The target is a DUF2316 family protein from Gleimia hominis.

Target sequence: MSINAKQCDATAHELQNLCNKLTVSPAWIATKLGYANEQYLHEVLAIAPSVNPAEVWRVRDFLCAVAAKEGVRVPAFSVLKSSMRSTAKMWFGNWEVPAVD

Starting nanobody, numbered sequentially rather than by an antibody scheme: EVQLVESGGGLVQPGGSLRLSCAASGRTSNVFGMAWFRQAPGQEREFVAGIAFLFDYKLYADSVRGRFTNSRDNSKNTLYLQMNSLRAEDTAVYYCAAVDADSEYTEPTAEGFKYWGQGTLVTVSS

The two are predicted to dock like this:
């Protein structure tokens, strides 16, 4: 298994697990992120080949903000580490995280 | 410490093709990505193409999209740039560069890249 496939698997599991711990619905999350439907959210969470990694980071950061508001503990992400954020914005383009009510 | 050595530069006619290589060695485990920059006389170094280690995501400058292809070999320690449909404006010294995963820069400019090769000259001329 390639290093890229391991990165995708680990990140997708960590994001989905965080999403499952939140009380907000996937439909609500997709709406707040400005996605047309839950299917696109699921593609981002699964790191589908067509997804820009900036969207993966955007979902990660939004879910972390929601978790903070709900008092849910955020996992230590094994691939998308906070120290990489500036470099990621350099490579993938900047992203903006919507406010959590 | 990452060492980068470029090769493959030379003289080529307009419309021709050339393949550049960049061999990376040293401590590559903390590298976020590798990229090609180029610099023509009197100009700033300009981003050409890059590959982020994260998800093998590839980037191209608009001026080369569709003509240049960035790739890595199976070892992941060699970066290639296949340059097709070359034009006179592609004449430049081409540099291989690499950035650490924890860089503080947010723009794809030369300042964001920590490691540099010595460059390889590409001349496109009839």
């Amino acid at each position: 298994m390639s290093i890229n496939a391991k990165q995708c698997d680990a990140t997708a599991h960590e994001l989905q697990n965080l999403c499952n711990k939140l009380t907000v619905s996937p439909a609500w999350i997709a709406t707040k992120l400005g996605y047309a439907n839950e299917q696109y959210l699921h593609e981002v969470l699964a790191i589908a080949p067509s997804v820009n990694p900036a969207e993966v980071w955007r979902v990660r950061d939004f879910l972390c903000a929601v978790a903070a508001k709900e008092g849910v503990r955020v996992p230590a992400f094994s691939v998308l580490k906070s120290s990489m954020r500036s470099t990621a914005k350099m490579w993938f383009g900047n992203w903006e995280v919507p406010a959590v009510d | 410490e990452v060492q980068l050595v470029e090769s493959g530069g030379g003289l080529v006619q307009p419309g021709g093709s050339l393949r550049l290589s960049c061999a990376a060695s040293g401590r590559t485990s903390n590298v976020f990505g590798m990229a090609w920059f180029r610099q023509a006389p009197g100009q700033e170094r300009e981003f050409v193409a890059g590959i982020a280690f994260l998800f093998d995501y590839k980037l191209y400058a608009d001026s080369v999209r569709g003509r240049f292809t960035n790739s890595r070999d199976n070892s992941k320690n060699t970066l290639y740039l296949q340059m097709n449909s070359l034009r006179a404006e592609d004449t430049a010294v081409y540099y291989c560069a690499a950035v650490d995963a924890d860089s503080e820069y947010t723009e794809p400019t030369a300042e964001g890249f920590k490691y540099w090769g010595q460059g390889t000259l590409v001349t496109v001329s009839s």

All the structures and outcomes described here are computed predictions, not measurements.

What does F55Y/F113I do to the starting design? It brings a large predicted loss. The binder's Phe55, in CDR2, lies against the target's Gln7, Cys8, Ile47, Pro53 and Leu80, while its Phe113, in CDR3, meets the target's Met90 and Trp91. The variant has no reliable modelled placement. An added hydroxyl or a missing ring could each disturb these largely nonpolar contacts. The starting design remains the parent, the best so far and the base for the next round.

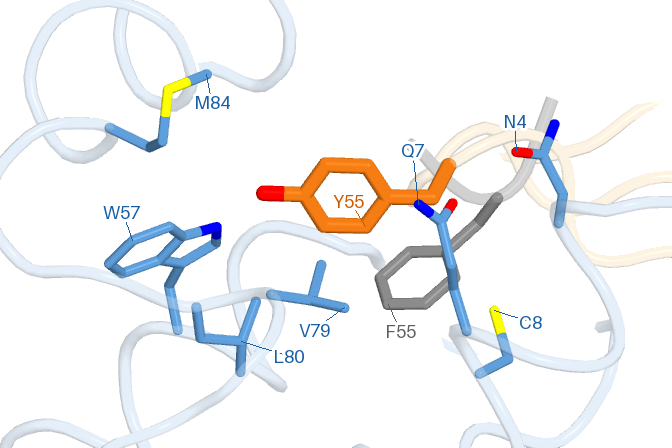
F55Y near the target's Asn4, Gln7, Cys8 and Leu80, with the old side chain gray, the new one orange and target residues blue. Throughout, dashed lines are the polar contacts of just the one model drawn; the text goes by what most predictions agree on, which may be fewer bonds.

How does Y105Q in CDR3 fare? The predicted effect is neutral. The binder's Tyr105 only grazes the target's Ser86, Thr87 and Met90, and glutamine is similarly peripheral, so the ring seems to contribute little. The swap is not kept.

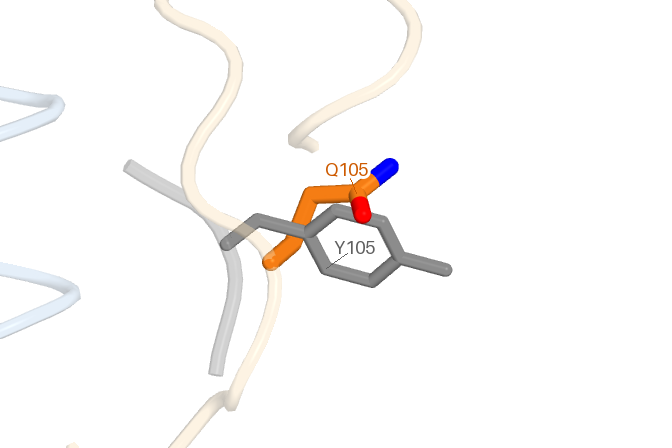
Y105Q, with no target residue close enough to be drawn.

What comes of D100T/P108L, both in CDR3? The pair is computed to be favorable and becomes the parent. The binder's Asp100 hardly reaches the target, but Thr100 makes a backbone hydrogen bond with the target's Thr87. Leu108 rests against the target's Trp91, where proline only skimmed Met90. The binder's Ser103 also gains contacts, although its Thr106 loses one. A better seated loop and extra nonpolar packing could both contribute.

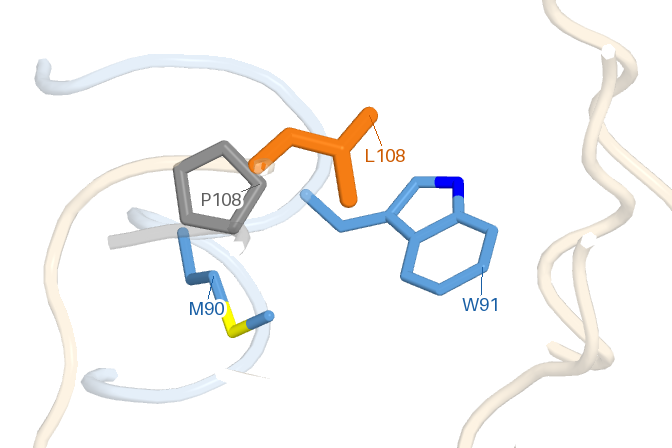
P108L beside the target's Met90 and Trp91.

And F32S/F55Q? This is a far poorer predicted binder, and it is dropped. In the parent, Phe32 of CDR1 covers the target's Thr87, Ala88, Trp91 and Phe92, while Phe55 lies among nonpolar target residues including Ile47, Val79 and Leu80. With smaller polar side chains in place of both rings, no dependable complex emerges, plausibly because so much hydrophobic packing is gone.

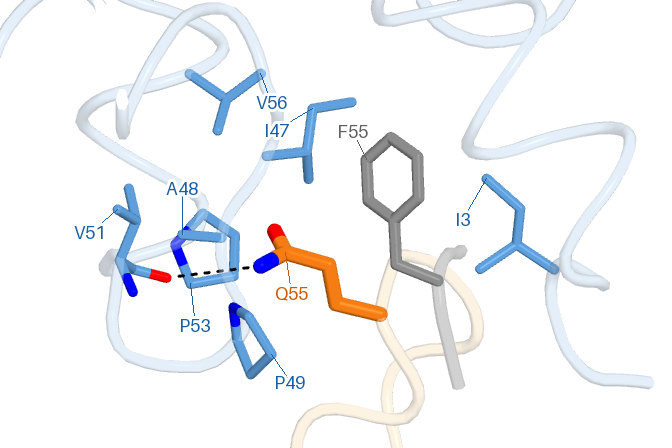
F55Q near the target's Ile47, Pro53 and Val56.

What happens with A52M in CDR2? The result is a large predicted loss, so the parent stands. Methionine touches the target's Trp91 and Phe92, as alanine did. Nearby, the binder's Phe32 leaves the target's Thr87, Ala88 and Trp91 for Met84. The longer side chain appears to rearrange its surroundings, though these contacts alone do not explain the size of the loss.

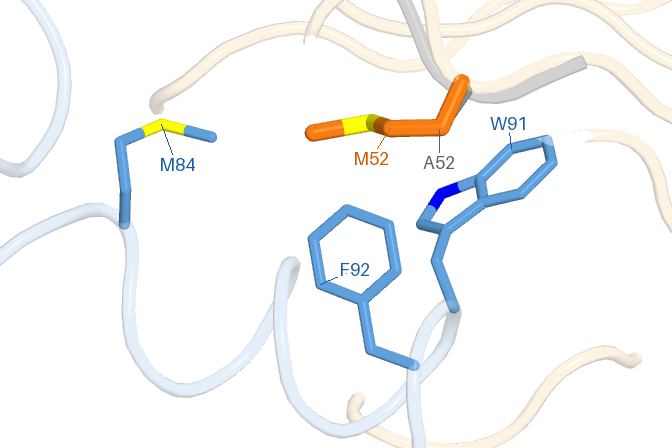
A52M with the target's Met84, Trp91 and Phe92.

How does A52E/V99P compare? It gives a predicted gain, and both swaps carry forward. The binder's Glu52 still lies against the target's Trp91 and Phe92, and Pro99 in CDR3 keeps valine's contacts with Met90 and Trp91 while giving up Thr87. The binder's Phe53 gains a backbone hydrogen bond with the target's Asn4, and its Leu54 reaches the target's Gln7. Proline may stiffen the loop usefully, but neither swap can take sole credit. The binder's Phe32 trades contacts just as it did with Met52, so that change alone cannot explain the previous round.

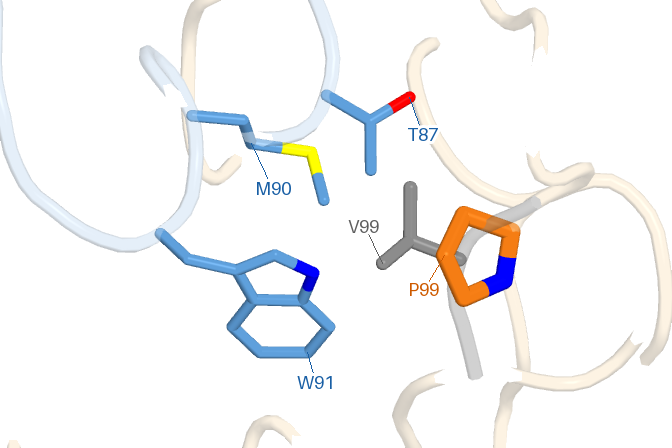
V99P with the target's Thr87, Met90 and Trp91.

What is the effect of F55Y/Y57K in CDR2? It is computed to be strongly unfavorable, and the parent is retained. The binder's Phe55 now sits among the target's Ile47, Pro53, Val56, Leu80 and Phe92, with its Tyr57 sharing Pro53 and Phe92. The variant cannot be placed with confidence. A hydroxyl and a positive charge probably suit this greasy patch poorly, although their effects are not separated.

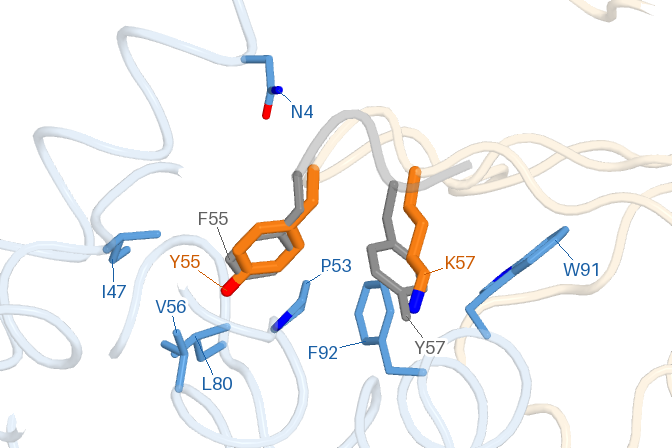
F55Y/Y57K with the target's Ile47, Pro53, Val56, Leu80 and Phe92.

Where does G33F/A101N lead? To a large predicted loss, and neither swap is kept. The binder's Gly33 in CDR1 just brushes the target's Trp91, and its Ala101 in CDR3 forms a backbone hydrogen bond with the target's Thr87. Both small residues are enlarged, and the model finds no trustworthy binding arrangement. Crowding at either site is a possible cause.

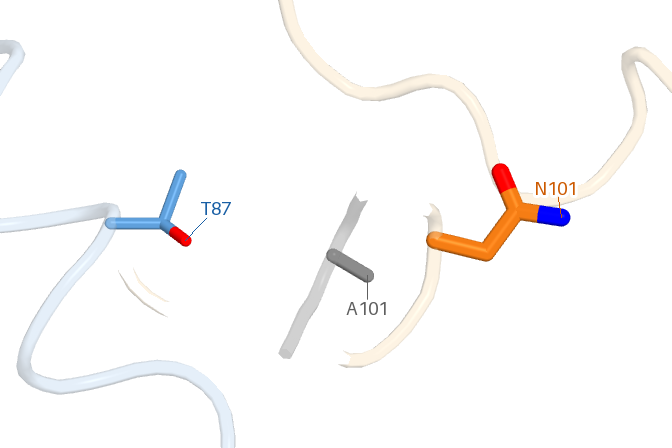
A101N near the target's Thr87, with the variant laid onto the earlier design's pose.

What about D56E in CDR2? The predicted effect is negative, leaving the parent in place. The binder's Asp56 has no lasting target contact, whereas the longer glutamate hydrogen-bonds to the target's Asn4. Meanwhile the binder's Leu54 loses the target's Cys8. The new bond, which must compete with water, may not repay the lost packing.

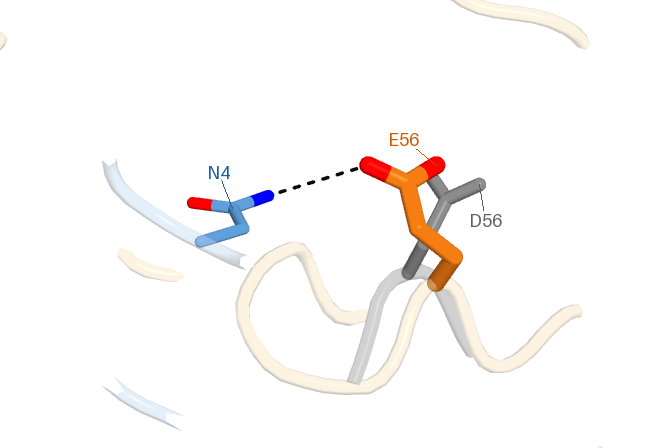
D56E beside the target's Asn4.

How does E52M/L59V turn out? It is a much poorer predicted binder and is set aside. The binder's Met52 keeps the contacts with the target's Trp91 and Phe92, but the shorter Val59 scarcely reaches Trp91, which leucine pressed against. The binder's Leu54 and Phe55 also lose the target's Cys8 and Val56, respectively. Methionine at 52 was already unfavorable alone, so the valine's share is uncertain.

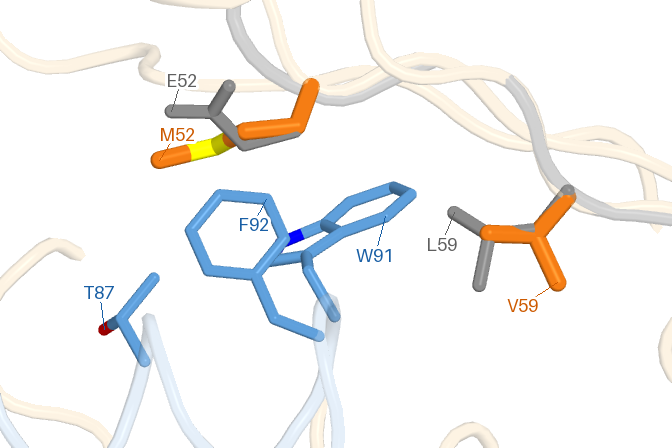
E52M/L59V with the target's Thr87, Trp91 and Phe92.

What does L108F change? There is a predicted loss, and Leu108 stays. Phenylalanine meets the target's Met90 and Trp91 just as leucine does, but the binder's Pro99 and Phe113 both lose touch with Trp91. The bulkier ring seems to take its place at its neighbors' expense.

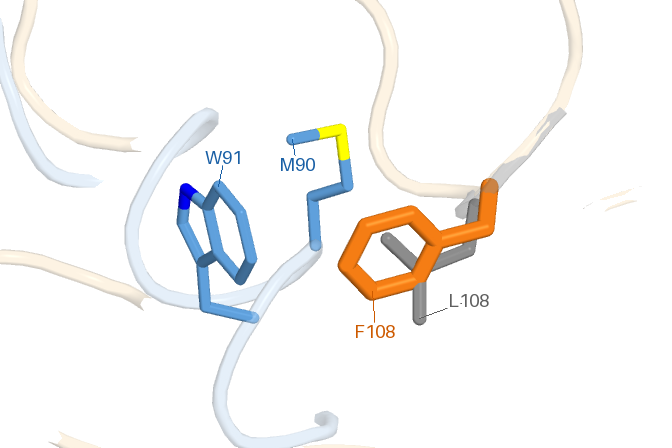
L108F against the target's Met90 and Trp91.

And V31T/E52A? The combination is computed to be unfavorable and is not adopted. The binder's position 31, in CDR1, makes no stable target contact either way, and Ala52 still touches the target's Trp91 and Phe92. The binder shifts, however: despite some new contacts, its Phe53 loses the backbone bond with the target's Asn4, and its Leu54 leaves Gln7 and Cys8. This suggests that Glu52 helps position CDR2, though an indirect effect of Thr31 cannot be excluded.

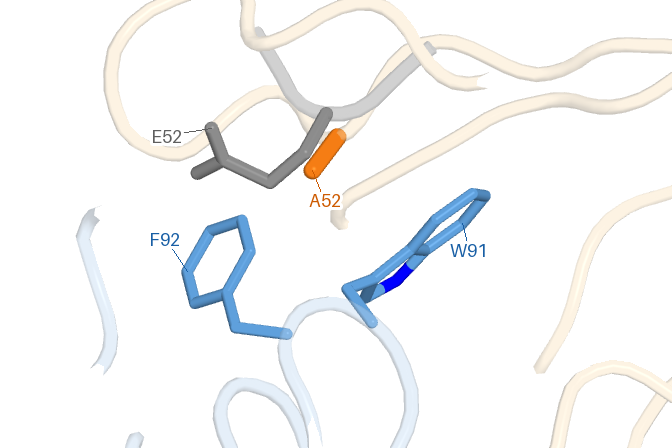
E52A beside the target's Trp91 and Phe92.

What follows from L59G/E104Q? The predicted effect is strongly negative, so the parent is unchanged. Glycine removes the binder side chain at 59 that leaned on the target's Trp91, while Gln104 gives up only a faint contact with the target's Ser86. The binder's Pro99 also loses Trp91, and its Leu54 loses Gln7 and Cys8. The missing leucine is the likelier cause, though it is not tested alone.

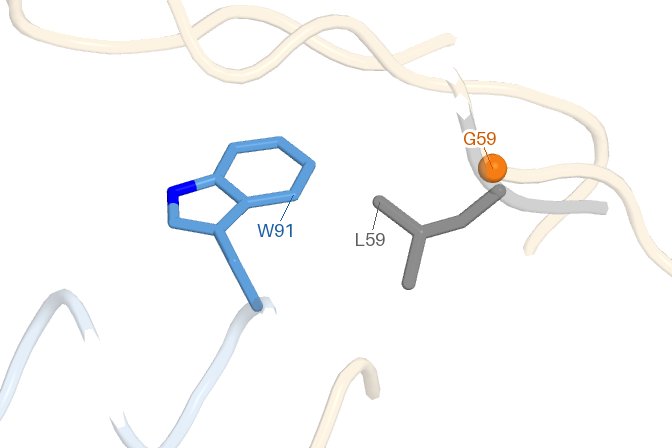
L59G near the target's Trp91.

How does G33N/P99V perform? It produces a large predicted loss and is discarded. The binder's Asn33 both touches and hydrogen-bonds to the target's Trp91, but Val99 holds neither of proline's contacts, Met90 and Trp91. Other CDR3 residues lose their hold on the target's Thr87, Lys89 and Met90. Valine did reach the target while 33 was glycine, so asparagine may be displacing CDR3, perhaps helped by the loss of proline's rigidity.

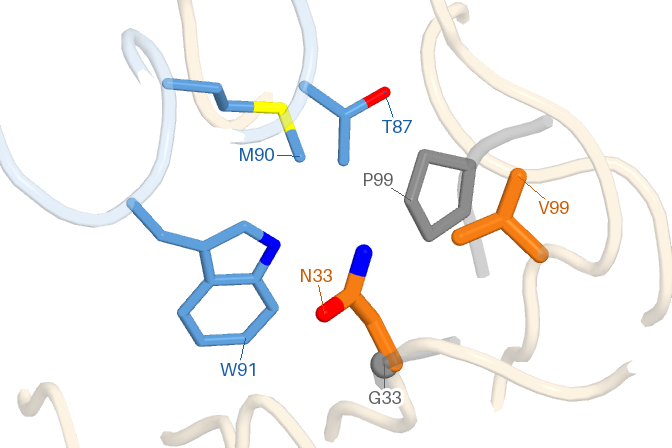
G33N/P99V with the target's Thr87, Met90 and Trp91.

What does L54F do in CDR2? It yields a better predicted binder, which becomes the parent. Phenylalanine keeps leucine's contacts with the target's Gln7, Cys8 and Val79 and extends to Thr11 and Ile47. As the only swap in this round, it earns the credit, probably by covering more nonpolar surface without displacing its neighbors.

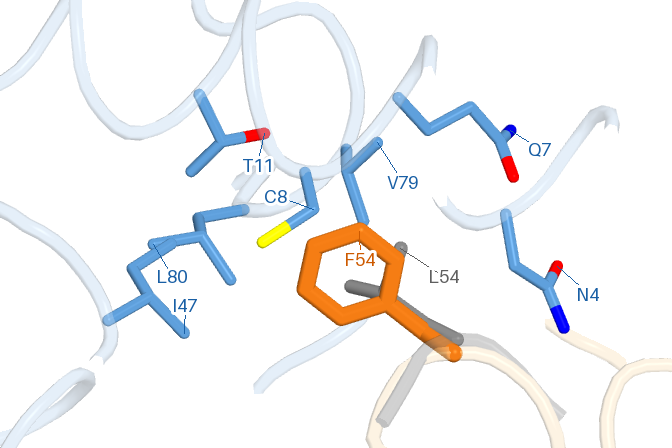
L54F with the target's Gln7, Cys8, Thr11, Ile47 and Val79.

What is the outcome of F113M? The prediction is essentially unchanged, and Phe113 is retained. Methionine holds the target's Met90 but not Trp91, while the binder's Ser103 gains a backbone hydrogen bond with the target's Thr87. A flexible hydrophobic side chain apparently can stand in for the ring.

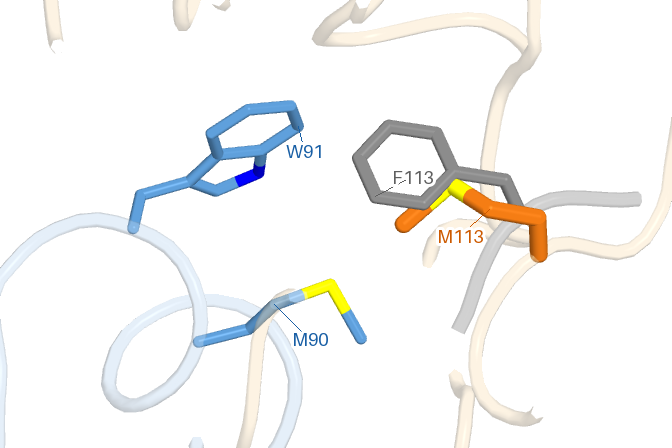
F113M beside the target's Met90 and Trp91.

And M34F/F113I? The pair is computed to be strongly unfavorable and is not kept. The binder's position 34, in CDR1, only grazes the target's Trp91 before and after. Ile113 loses both Met90 and Trp91, and the binder's Thr100 and Thr106 let go of the target's Thr87 and Ser86. Short, branched isoleucine may lack the reach of phenylalanine or methionine, although Phe34 could also disturb the nanobody's own packing.

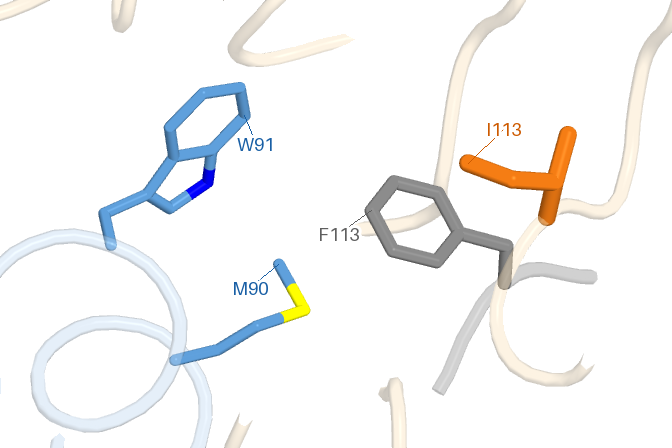
F113I near the target's Met90 and Trp91.

The best design overall carries A52E/L54F/V99P/D100T/P108L. It is a far better predicted binder than the start, with a confidently modelled interface.

Its sequence: EVQLVESGGGLVQPGGSLRLSCAASGRTSNVFGMAWFRQAPGQEREFVAGIEFFFDYKLYADSVRGRFTNSRDNSKNTLYLQMNSLRAEDTAVYYCAAPTADSEYTELTAEGFKYWGQGTLVTVSS

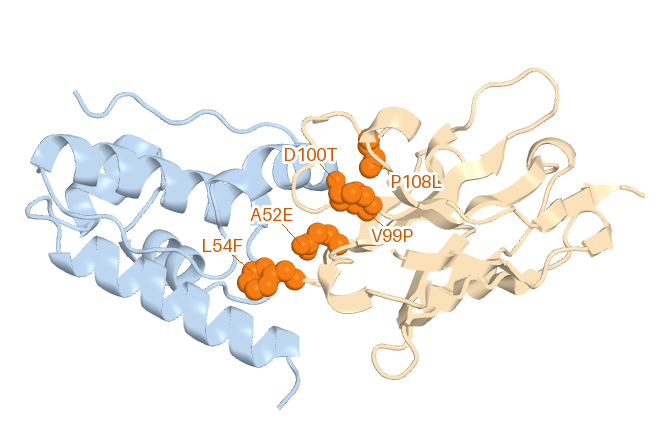
The whole final complex, with the target pale blue, the binder pale orange and side chains that differ from the start as orange spheres.

The predictions favor a binder that covers two adjoining, largely nonpolar patches. On one, they favor aromatic rings in CDR2: Phe54 against the target's Cys8, Thr11, Ile47 and Val79, Phe55 against Ile47, Pro53, Val56, Leu80 and Phe92, and Tyr57 over Pro53 and Phe92. On the other, they favor surrounding the target's Met90 and Trp91 with well-fitted hydrophobic side chains: the binder's Leu59, Pro99, Leu108 and phenylalanine or methionine at 113. The binder's Glu52 lies against Trp91 and Phe92, and its Phe32 against Met84. Backbone hydrogen bonds complete the interface, joining the binder's Phe53 to the target's Asn4, and its Thr100 and Ala101 to Thr87.

Single swaps argue against methionine at the binder's position 52, glutamate at 56 and phenylalanine at 108. Paired swaps, with less certainty, argue against more polar residues at 55, shortening Leu59, enlarging Gly33 and isoleucine at 113. In these predictions, an added hydrogen bond or a larger side chain is no advantage when it costs the packing around it.